# Substitutions in a nanobody against a Clp R domain-containing protein

The target is a Clp R domain-containing protein from Sphingomonadaceae.

Target sequence, possibly a single domain: MLNLDPAKTQAVADQTKQAFASLDGALVDTAHLTTAFLAAAQDSGLTAAESQRIILRIHESATKIIEGRSDMIRATALLTRCIEQSQHAVTAFGCPLGMDAPAQDDVQRHLTLVA

Starting nanobody, numbered sequentially along the chain: EVQLVESGGGLVQAGGSLRLFCAASGFTFGDYYMAWLRQAPGKRREWVADISPDGSTKYADSVKDRFTISRDNAKNTVSLQMNSLKPEDTAIYFCARLKEIKFGVFDKVTHLVDYWGQGTQVTVSS

Folding the sequences together gives this model.
Amino acid sequence: MLNLDPAKTQAVADQTKQAFASLDGALVDTAHLTTAFLAAAQDSGLTAAESQRIILRIHESATKIIEGRSDMIRATALLTRCIEQSQHAVTAFGCPLGMDAPAQDDVQRHLTLVA
Amino acid sequence: EVQLVESGGGLVQAGGSLRLFCAASGFTFGDYYMAWLRQAPGKRREWVADISPDGSTKYADSVKDRFTISRDNAKNTVSLQMNSLKPEDTAIYFCARLKEIKFGVFDKVTHLVDYWGQGTQVTVSS
């Protein structure tokens, strides 16, 4: 039975939420950049081939951010599992409160496919 | 500072009833799940019942239909009505506060016991 302090566990959950907010913000920023670049390119003298290369690099960056975000989903599922094994978890006393989480089944299935 | 103070324990004959009370202070009581746990001699502490901020209840199978958990958010109290008591209900009963842990990426909620009181003894004689 793991001894994960509830206050430190709260800090982990808070930082996980912040990490996802930052990843989502980075994705928003790449969408804004794409929009701003295309607006600027319309009257700029850039060829379609030149603008295509820039757009592709921006989208490749967004793809890598999405891949990192997927790994953070996996990390969050693992963190949740550790917290549920804690001596402070209500399930450690026989309580079923954490058993109605259908998103956990989806994440667990995903982890099995990726492992 | 969070304080949970249990009262209402005592000695009762099998088949009798008791009502336990928990006075809560030091936090916004109406925002929290509250629970009763118990610990019989020589056994691990176990969950008995819990109640959500809005009044939804769940019970351990061993006490279902005999115990009723309730809360009064105006008075910052949690109660446990215990009917049809059995000798195996003999334990120290603890009031507990549950902390809700949410991860932002999905709606998974995990509950942790972050505070409990000193407990009140319930003894059921045959």
């Amino acid at each position: 039975m793991l001894n994960l302090d509830p206050a430190k566990t709260q800090a982990v959950a808070d930082q996980t939420k912040q990490a996802f907010a930052s990843l989502d913000g980075a994705l928003v920023d790449t969408a804004h950049l794409t929009t701003a670049f295309l607006a600027a390119a319309q009257d700029s003298g850039l060829t379609a081939a030149e603008s295509q290369r820039i757009i592709l690099r921006i989208h490749e960056s967004a793809t890598k951010i999405i891949e990192g975000r997927s790994d953070m989903i996996r990390a969050t599922a693992l963190l949740t599992r550790c917290i549920e094994q804690s001596q402070h978890a209500v399930t450690a006393f026989g309580c079923p409160l954490g058993m109605d989480a259908p998103a956990q089944d989806d994440v667990q299935r995903h982890l099995t496919l990726v492992a | 500072e969070v304080q949970l103070v249990e009262s209402g324990g005592g000695l009762v004959q099998a088949g009798g009833s008791l009502r336990l009370f928990c006075a809560a202070s030091g936090f916004t009581f109406g925002d929290y799940y509250m629970a009763w746990l118990r610990q019989a001699p020589g056994k691990r502490r176990e969950w008995v019942a819990d109640i959500s901020p809005d009044g939804s209840t769940k019970y351990a199978d061993s006490v279902k239909d005999r115990f009723t958990i309730s809360r009064d958010n105006a008075k910052n109290t949690v109660s446990l009505q215990m009917n049809s008591l059995k000798p195996e209900d003999t334990a120290i009963y603890f009031c507990a506060r549950l902390k809700e842990i949410k991860f932002g990426v999905f709606d998974k909620v995990t509950h942790l016991v972050d505070y409990w009181g000193q407990g009140t003894q319930v003894t059921v004689s045959s």

All structures and outcomes here are computed predictions, not measurements, and real binding may differ.

## The CDR3 and CDR2 loops

The first variant carries D114L in CDR3 and is predicted to bind less strongly than the parent sequence, meaning the best design so far. Leucine replaces a negative charge with a hydrophobic group, but neither design is placed reliably on the target, so contacts cannot explain the loss. The binder keeps Asp114.

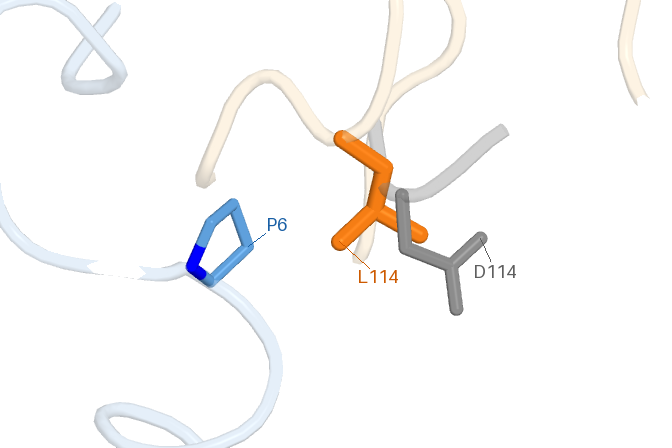
D114L is shown with target Pro6, with the old side chain in gray, the new one in orange and the target in blue. Dashes in these pictures mark polar contacts in a single prediction; the discussion ignores those that don't recur across predictions.

In the model, L98I, F103W and H111T appear to leave the binder worse at binding. These CDR3 substitutions shift a branch point, enlarge an aromatic side chain and trade an imidazole for a small hydroxyl-bearing group. Placement remains uncertain, so the cause is unknown, and all are dropped.

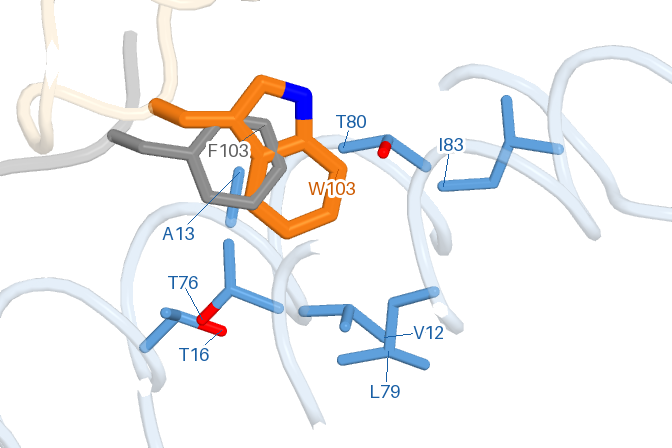
F103W is shown with target Ala13, Thr16, Thr76, Leu79, Thr80 and Ile83.

Predicted binding after V105W is about unchanged. A large indole in place of a small branched side chain in CDR3 still gives no well-defined complex, and the parent sequence stands.

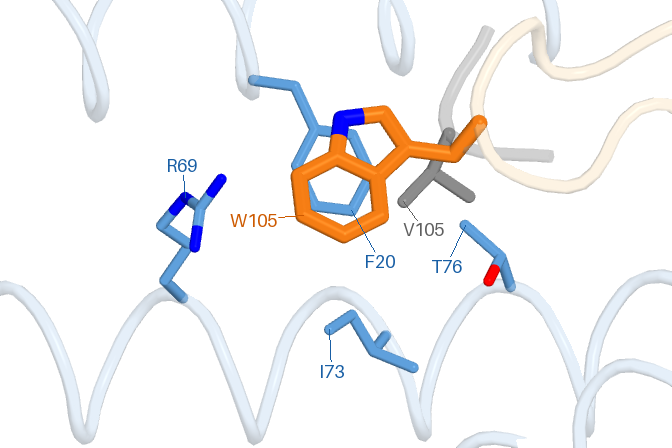
V105W is shown with target Phe20, Arg69, Ile73 and Thr76.

The variant with K99M, V109I and L112Y is expected to bind less strongly than the parent sequence. CDR3 loses a positive charge and gains bulk, but there are no dependable contacts to interpret. None of these is kept.

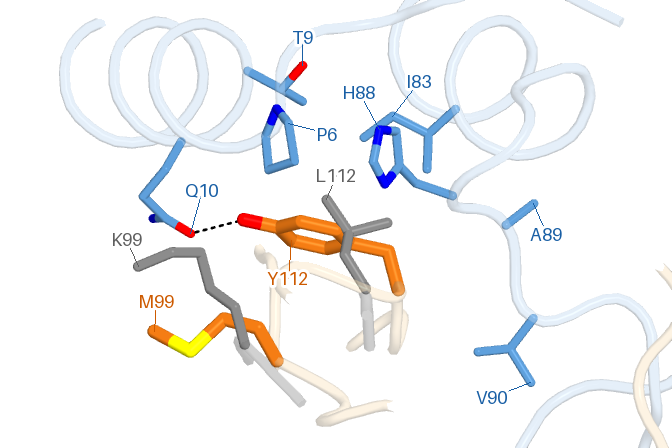
L112Y and K99M are shown with target Pro6, Thr9, Gln10, His88 and Ala89.

In the model, D50N in CDR2 and T110I in CDR3 appear to make the binder far better at binding. A well-defined complex now emerges. Binder Ile110 rests against target Thr80, Ile83 and Glu84, a helical surface whose nonpolar atoms may suit isoleucine better than threonine's hydroxyl. Binder Asn50 only grazes target Cys95 and Leu97, though removing a charge beside these nonpolar residues could also help. Neither substitution can be credited alone, and both enter the parent sequence.

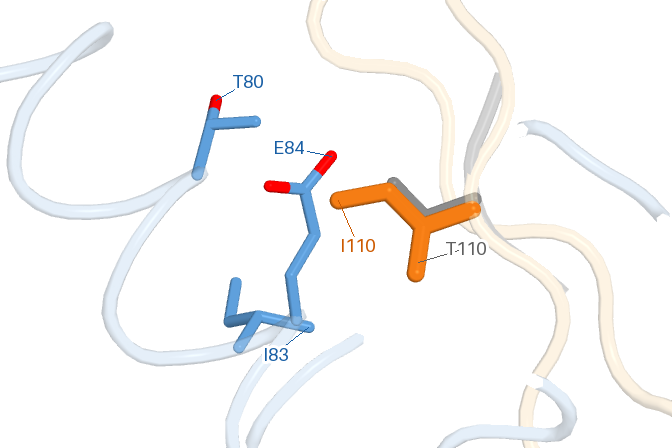
T110I is shown with target Thr80, Ile83 and Glu84.

## CDR3 beside target Lys17

Predicted binding after K102H is improved, and the substitution is carried forward. Binder Lys102 has a backbone hydrogen bond to target Lys17, whereas His102 merely brushes target Ala13. Nearby, binder Phe103 trades target Thr16 and Leu79 for Thr80, and binder Val105 loses target Ile73. These contacts do not explain the gain, although less positive charge near target Lys17 might contribute.

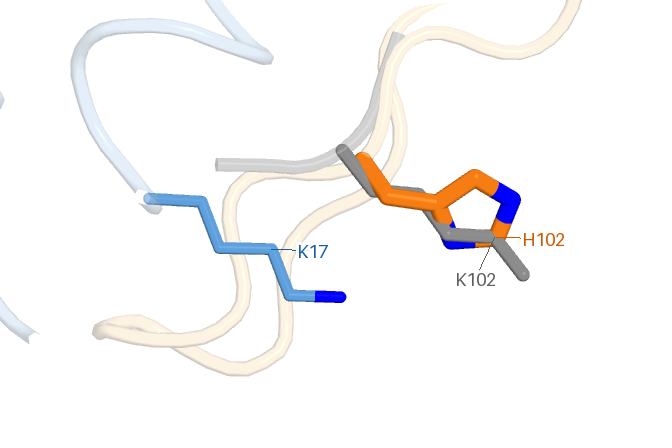
K102H is shown with target Lys17.

The G104E variant is predicted to bind less strongly than the parent sequence. Binder Gly104 has no consistent partner, while Glu104 lies against target Lys17 and forms a salt bridge. Contacts also shift farther away: binder Trp47 trades target Gly94 for Val90, and binder Tyr33 and His111 lose target Leu97 and Val90, respectively. The salt bridge may not repay the loss of glycine's backbone freedom, and glycine stays.

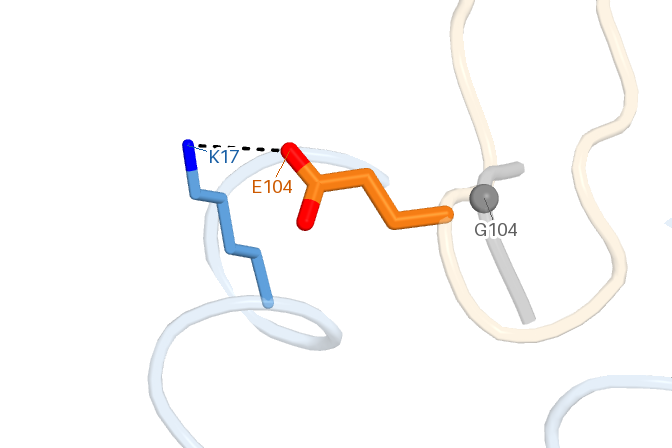
G104E is shown with target Lys17.

## Side chains facing the target's helices and loops

In the model, F103L, I110L and L112Y appear to leave the binder far worse at binding. In the parent sequence, binder Phe103 reaches target Ala13, Thr76, Thr80 and Ile83, binder Ile110 shares the last two, and binder Leu112 sits among target Pro6, Thr9, His88 and Ala89. With all three CDR3 side chains reshaped, the binder has no reliable placement. This variant cannot show which is responsible, and it is set aside.

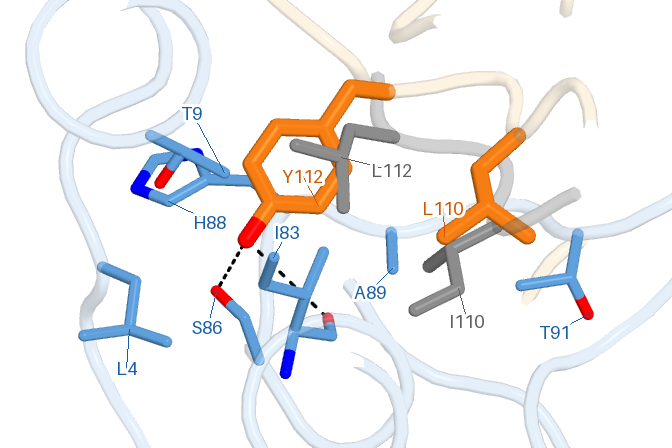
L112Y and I110L are shown with target Thr9, Ile83, Ser86, His88 and Ala89.

Predicted binding after L98K and F103Y, both in CDR3, is greatly reduced. Binder Leu98 had met target Val90, and lysine brings a charge to that hydrophobic contact. Tyrosine adds a hydroxyl to the ring lying against the target's helices. Burying either polar group could be costly, but the complex is too uncertain to tell. Neither is retained.

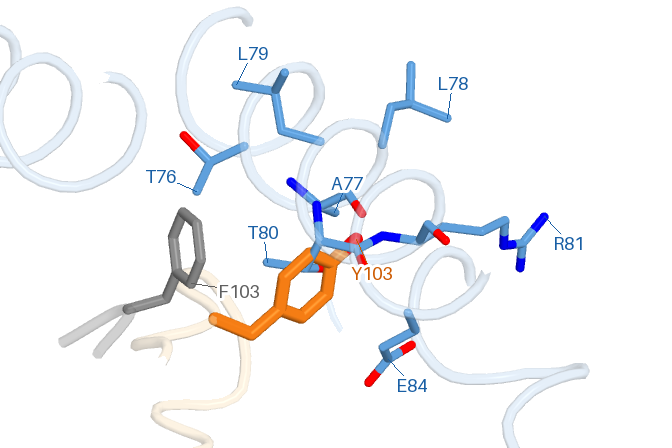
F103Y, laid onto the parent's pose, is shown with target Thr76, Leu79, Thr80 and Glu84.

The variant with L112Y alone is expected to bind far less strongly than the parent sequence. Binder Tyr112 keeps leucine's partners, target Pro6, Thr9, His88 and Ala89, and adds target Ile83 and a hydrogen bond to Ser86. Meanwhile, binder Ile101 loses target Gln10. The contacts hardly account for so large a drop; perhaps the longer, rigid ring strains a site that fits leucine. Leu112 stays, and its replacement may also have hurt the earlier combinations containing L112Y.

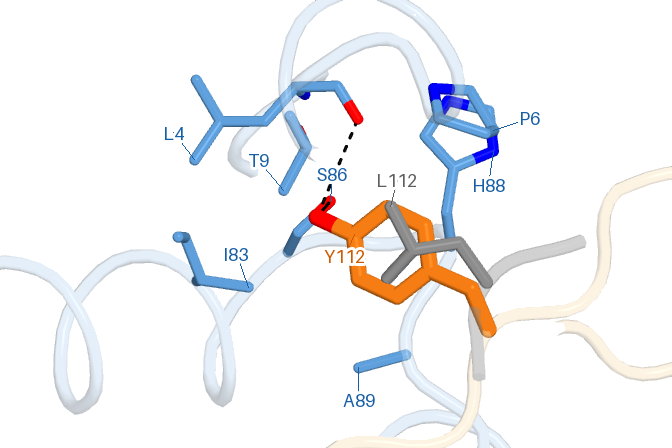
L112Y is shown with target Pro6, Thr9, Ile83, Ser86, His88 and Ala89.

In the model, Y33A in CDR1 with F106W and D114F in CDR3 appears to make binding far worse. Beforehand, binder Tyr33 touches target Leu97, binder Phe106 nestles among target Ile73, Thr76, Ala77 and His110, and binder Asp114 meets target Pro6. Afterward, no dependable complex remains. Lost packing from alanine or crowding from either larger side chain could be the cause, and all three are discarded.

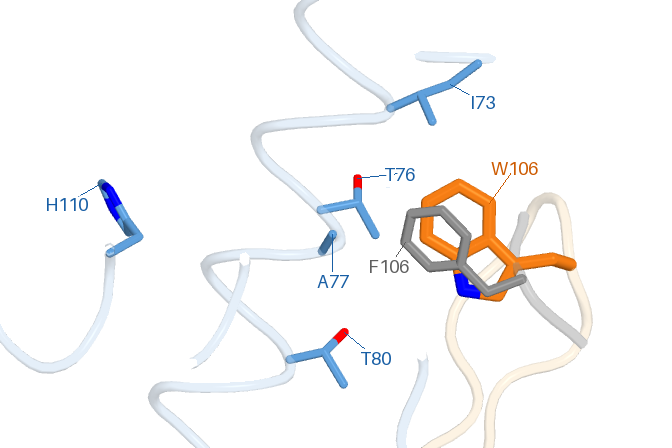
F106W is shown with target Ile73, Thr76, Ala77, Thr80 and His110.

Predicted binding after K99M, F103L and H111Y, all in CDR3, is improved. Binder Met99 keeps lysine's contact with target Pro6 without the charge. Binder Leu103 still meets target Ala13 and Thr76 but exchanges Thr80 and Ile83 for Thr16 and Leu79. Binder Tyr111 preserves the backbone hydrogen bond with target Val90 and extends its packing beyond Val90 and Leu97 to Gly98.

The whole loop may sit better, since binder His102 gains a backbone hydrogen bond to target Lys17, and binder Val105 and Phe106 reach target Ile73 and Val107, respectively. All three substitutions are carried forward, their separate shares unknown. F103L is evidently tolerated in this company, despite the poor prediction alongside I110L and L112Y.

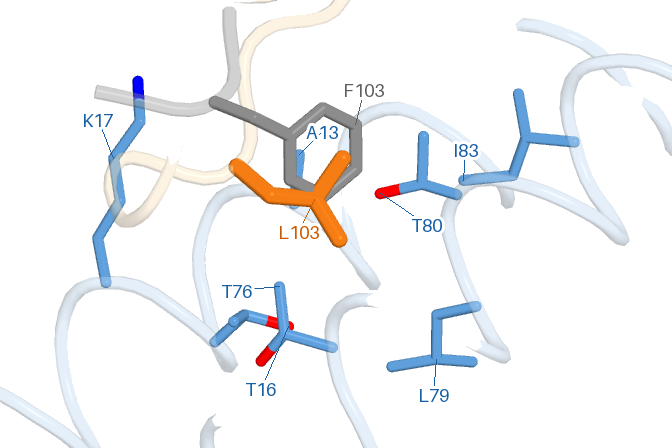
F103L is shown with target Ala13, Thr16, Thr76, Leu79, Thr80 and Ile83.

## The middle and base of CDR3

The variant with H102E and D114M is predicted to bind less strongly than the parent sequence. Binder Glu102 only skims target Ala13 and Lys17, without the backbone hydrogen bond that histidine had. Binder Met114 keeps target Pro6 and adds Ala7. An opposite charge near the target's lysine thus yields no salt bridge here, though either substitution could cause the decline. Both are dropped.

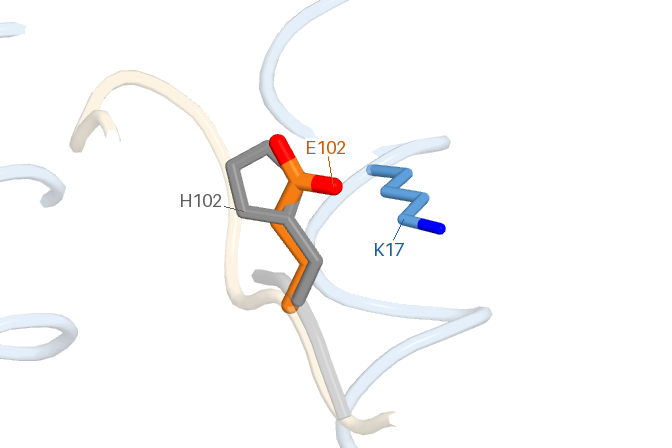
H102E is shown with target Lys17.

In the model, H102K, G104D and Y111H appear to weaken binding. Binder Asp104 forms a salt bridge with target Lys17, which glycine scarcely reached, but binder Lys102 lacks the backbone hydrogen bond to it. Binder His111 gives up target Gly98, and binder Leu103 slips from target Ala13, Thr16 and Thr76 toward Thr80. The variant is rejected. Because two substitutions restore starting residues, aspartate cannot take all the blame, but the result echoes G104E.

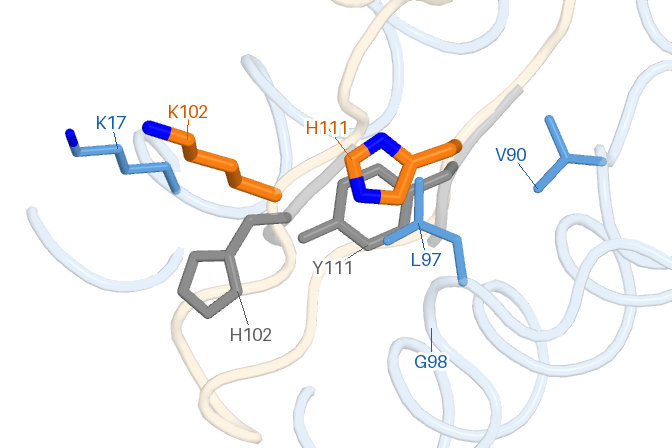
Y111H and H102K are shown with target Lys17, Val90, Leu97 and Gly98.

Predicted binding after H102W, L103Y and V109L is sharply reduced. The binder's placement becomes uncertain, so the bond from His102 to target Lys17, the helix packing of Leu103 and the faint contact of Val109 with target Gly98 and Gln104 cannot be followed. Tyrosine at binder position 103 again accompanies a large loss, suggesting a poor fit, although it is not isolated. The parent sequence stands.

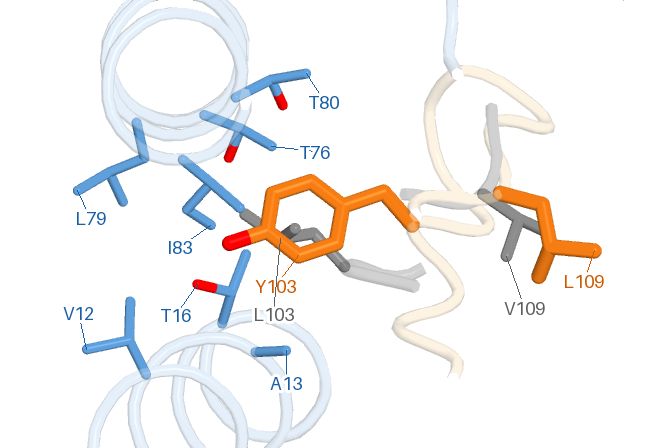
L103Y and V109L are shown with target Ala13, Thr16, Thr76, Leu79 and Ile83.

The variant with L98V, V113Y and D114I is expected to bind far less strongly than the parent sequence. In the parent, binder Leu98 and Asp114 touch target Val90 and Pro6, respectively, while binder Val113 pairs its backbone with target His88 and leans on Phe93. A bulky tyrosine might disturb that pairing, but the variant has no trustworthy placement to confirm this. None is adopted.

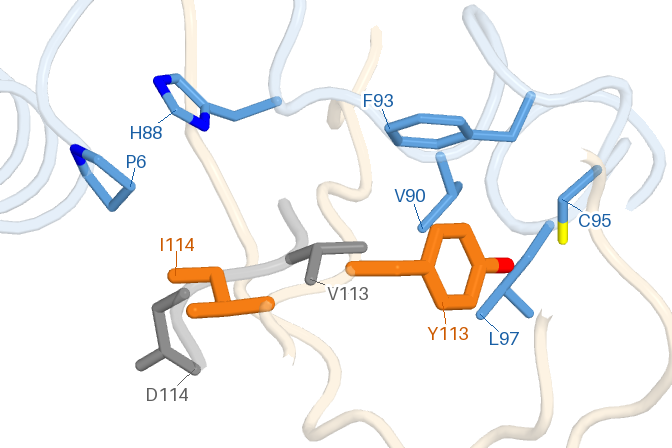
V113Y and D114I, laid onto the parent's pose, are shown with target Pro6, His88, Val90 and Phe93.

## Around target Leu97, Gly98 and Gln10

In the model, Y33I in CDR1 with D107K and Y111F in CDR3 appears to make the binder better at binding. Binder Asp107 had only fleeting contact with target Ala103 and Gln104, whereas Lys107 lies against target Asp106 and makes a backbone hydrogen bond to it. Binder Lys108 gains a backbone bond to the same residue, while losing packing against target Glu84. Reversing the charge plausibly suits this acidic stretch of the target.

Binder Ile33 still meets target Leu97, and binder Phe111 keeps all of tyrosine's contacts, so neither hydroxyl seems necessary. All three are carried forward, and the gain belongs to the set.

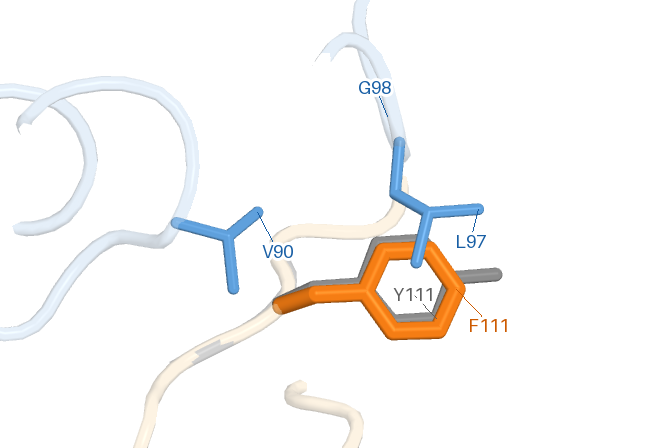
Y111F is shown with target Val90, Leu97 and Gly98.

Predicted binding after M99Q and V109I, both in CDR3, is reduced. Binder Gln99 replaces methionine's packing against target Pro6 and Gln10 with a hydrogen bond to Gln10, while binder Ile109, like valine, hardly reaches target Gly98. Binder His102 loses its bond to target Lys17, and binder Val105 and Phe106 lose target Ile73 and Asp106, respectively. Nonpolar packing at position 99 may support the loop better, though V109I could contribute. Neither is kept.

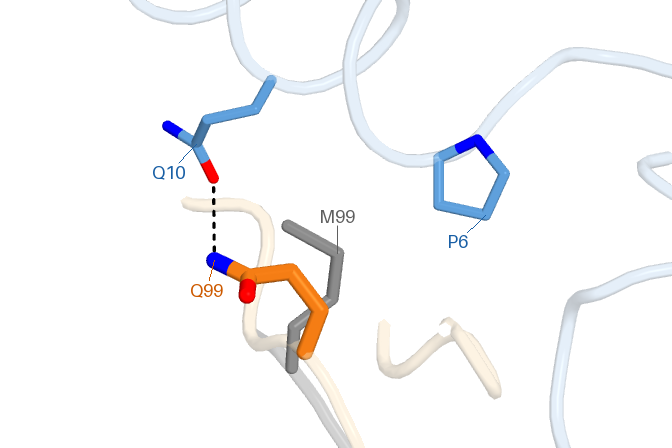
M99Q is shown with target Pro6 and Gln10.

## The whole interface

The best design carries Y33I, D50N, K99M, K102H, F103L, D107K, T110I and H111F. It has a confidently modelled interface and is predicted to bind far better than the starting nanobody.

Final sequence: EVQLVESGGGLVQAGGSLRLFCAASGFTFGDYIMAWLRQAPGKRREWVANISPDGSTKYADSVKDRFTISRDNAKNTVSLQMNSLKPEDTAIYFCARLMEIHLGVFKKVIFLVDYWGQGTQVTVSS

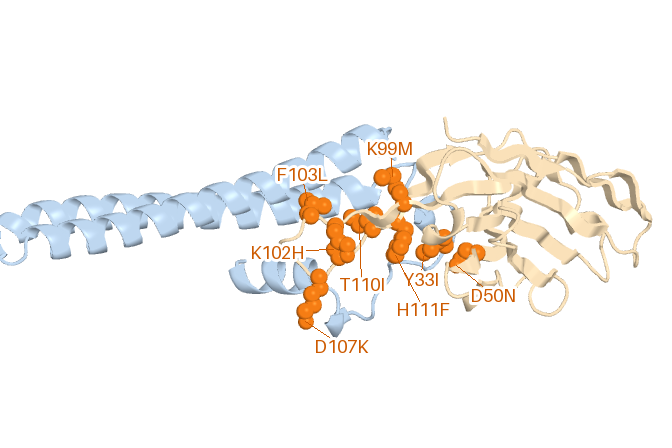
The final complex shows the target in pale blue and the binder in pale orange, with side chains that differ from the start as orange spheres.

The predictions favor a largely hydrophobic CDR3 spread across the target's helices. Binder Met99 and Ile101 cover target Pro6, Thr9 and Gln10, and binder Leu103 bridges target Ala13 and Thr16 to Thr76, Leu79 and Ile83. Binder Val105 and Phe106 meet target Ile73 and Thr76, while binder Ile110 covers target Thr80, Ile83 and Glu84.

Along the target's loop, they favor an aromatic residue at binder position 111, leucine at 112 and a compact valine at 113, with backbone pairing to target Val90 and His88. Nonpolar binder Ile33 and Leu98 meet target Leu97 and Val90, and the framework's Leu37, Arg45, Trp47 and Trp116 surround target Phe93. Elsewhere in the binder, the favored residues are neutral Asn50, His102 and flexible Gly104 near target Lys17, and positive Lys107 and Lys108 near target Asp106 and Glu84. Of the retained substitutions, only K102H is tested alone.

The predictions argue most directly against tyrosine at binder position 112 and glutamate at 104, even though each adds a polar bond. Less certainly, they disfavor tyrosine at 103, a charge at 98, glutamine at 99 and extra bulk at 106 or 113. Overall, they favor well-fitted nonpolar side chains and preserved backbone hydrogen bonds over added contacts that unsettle the loop.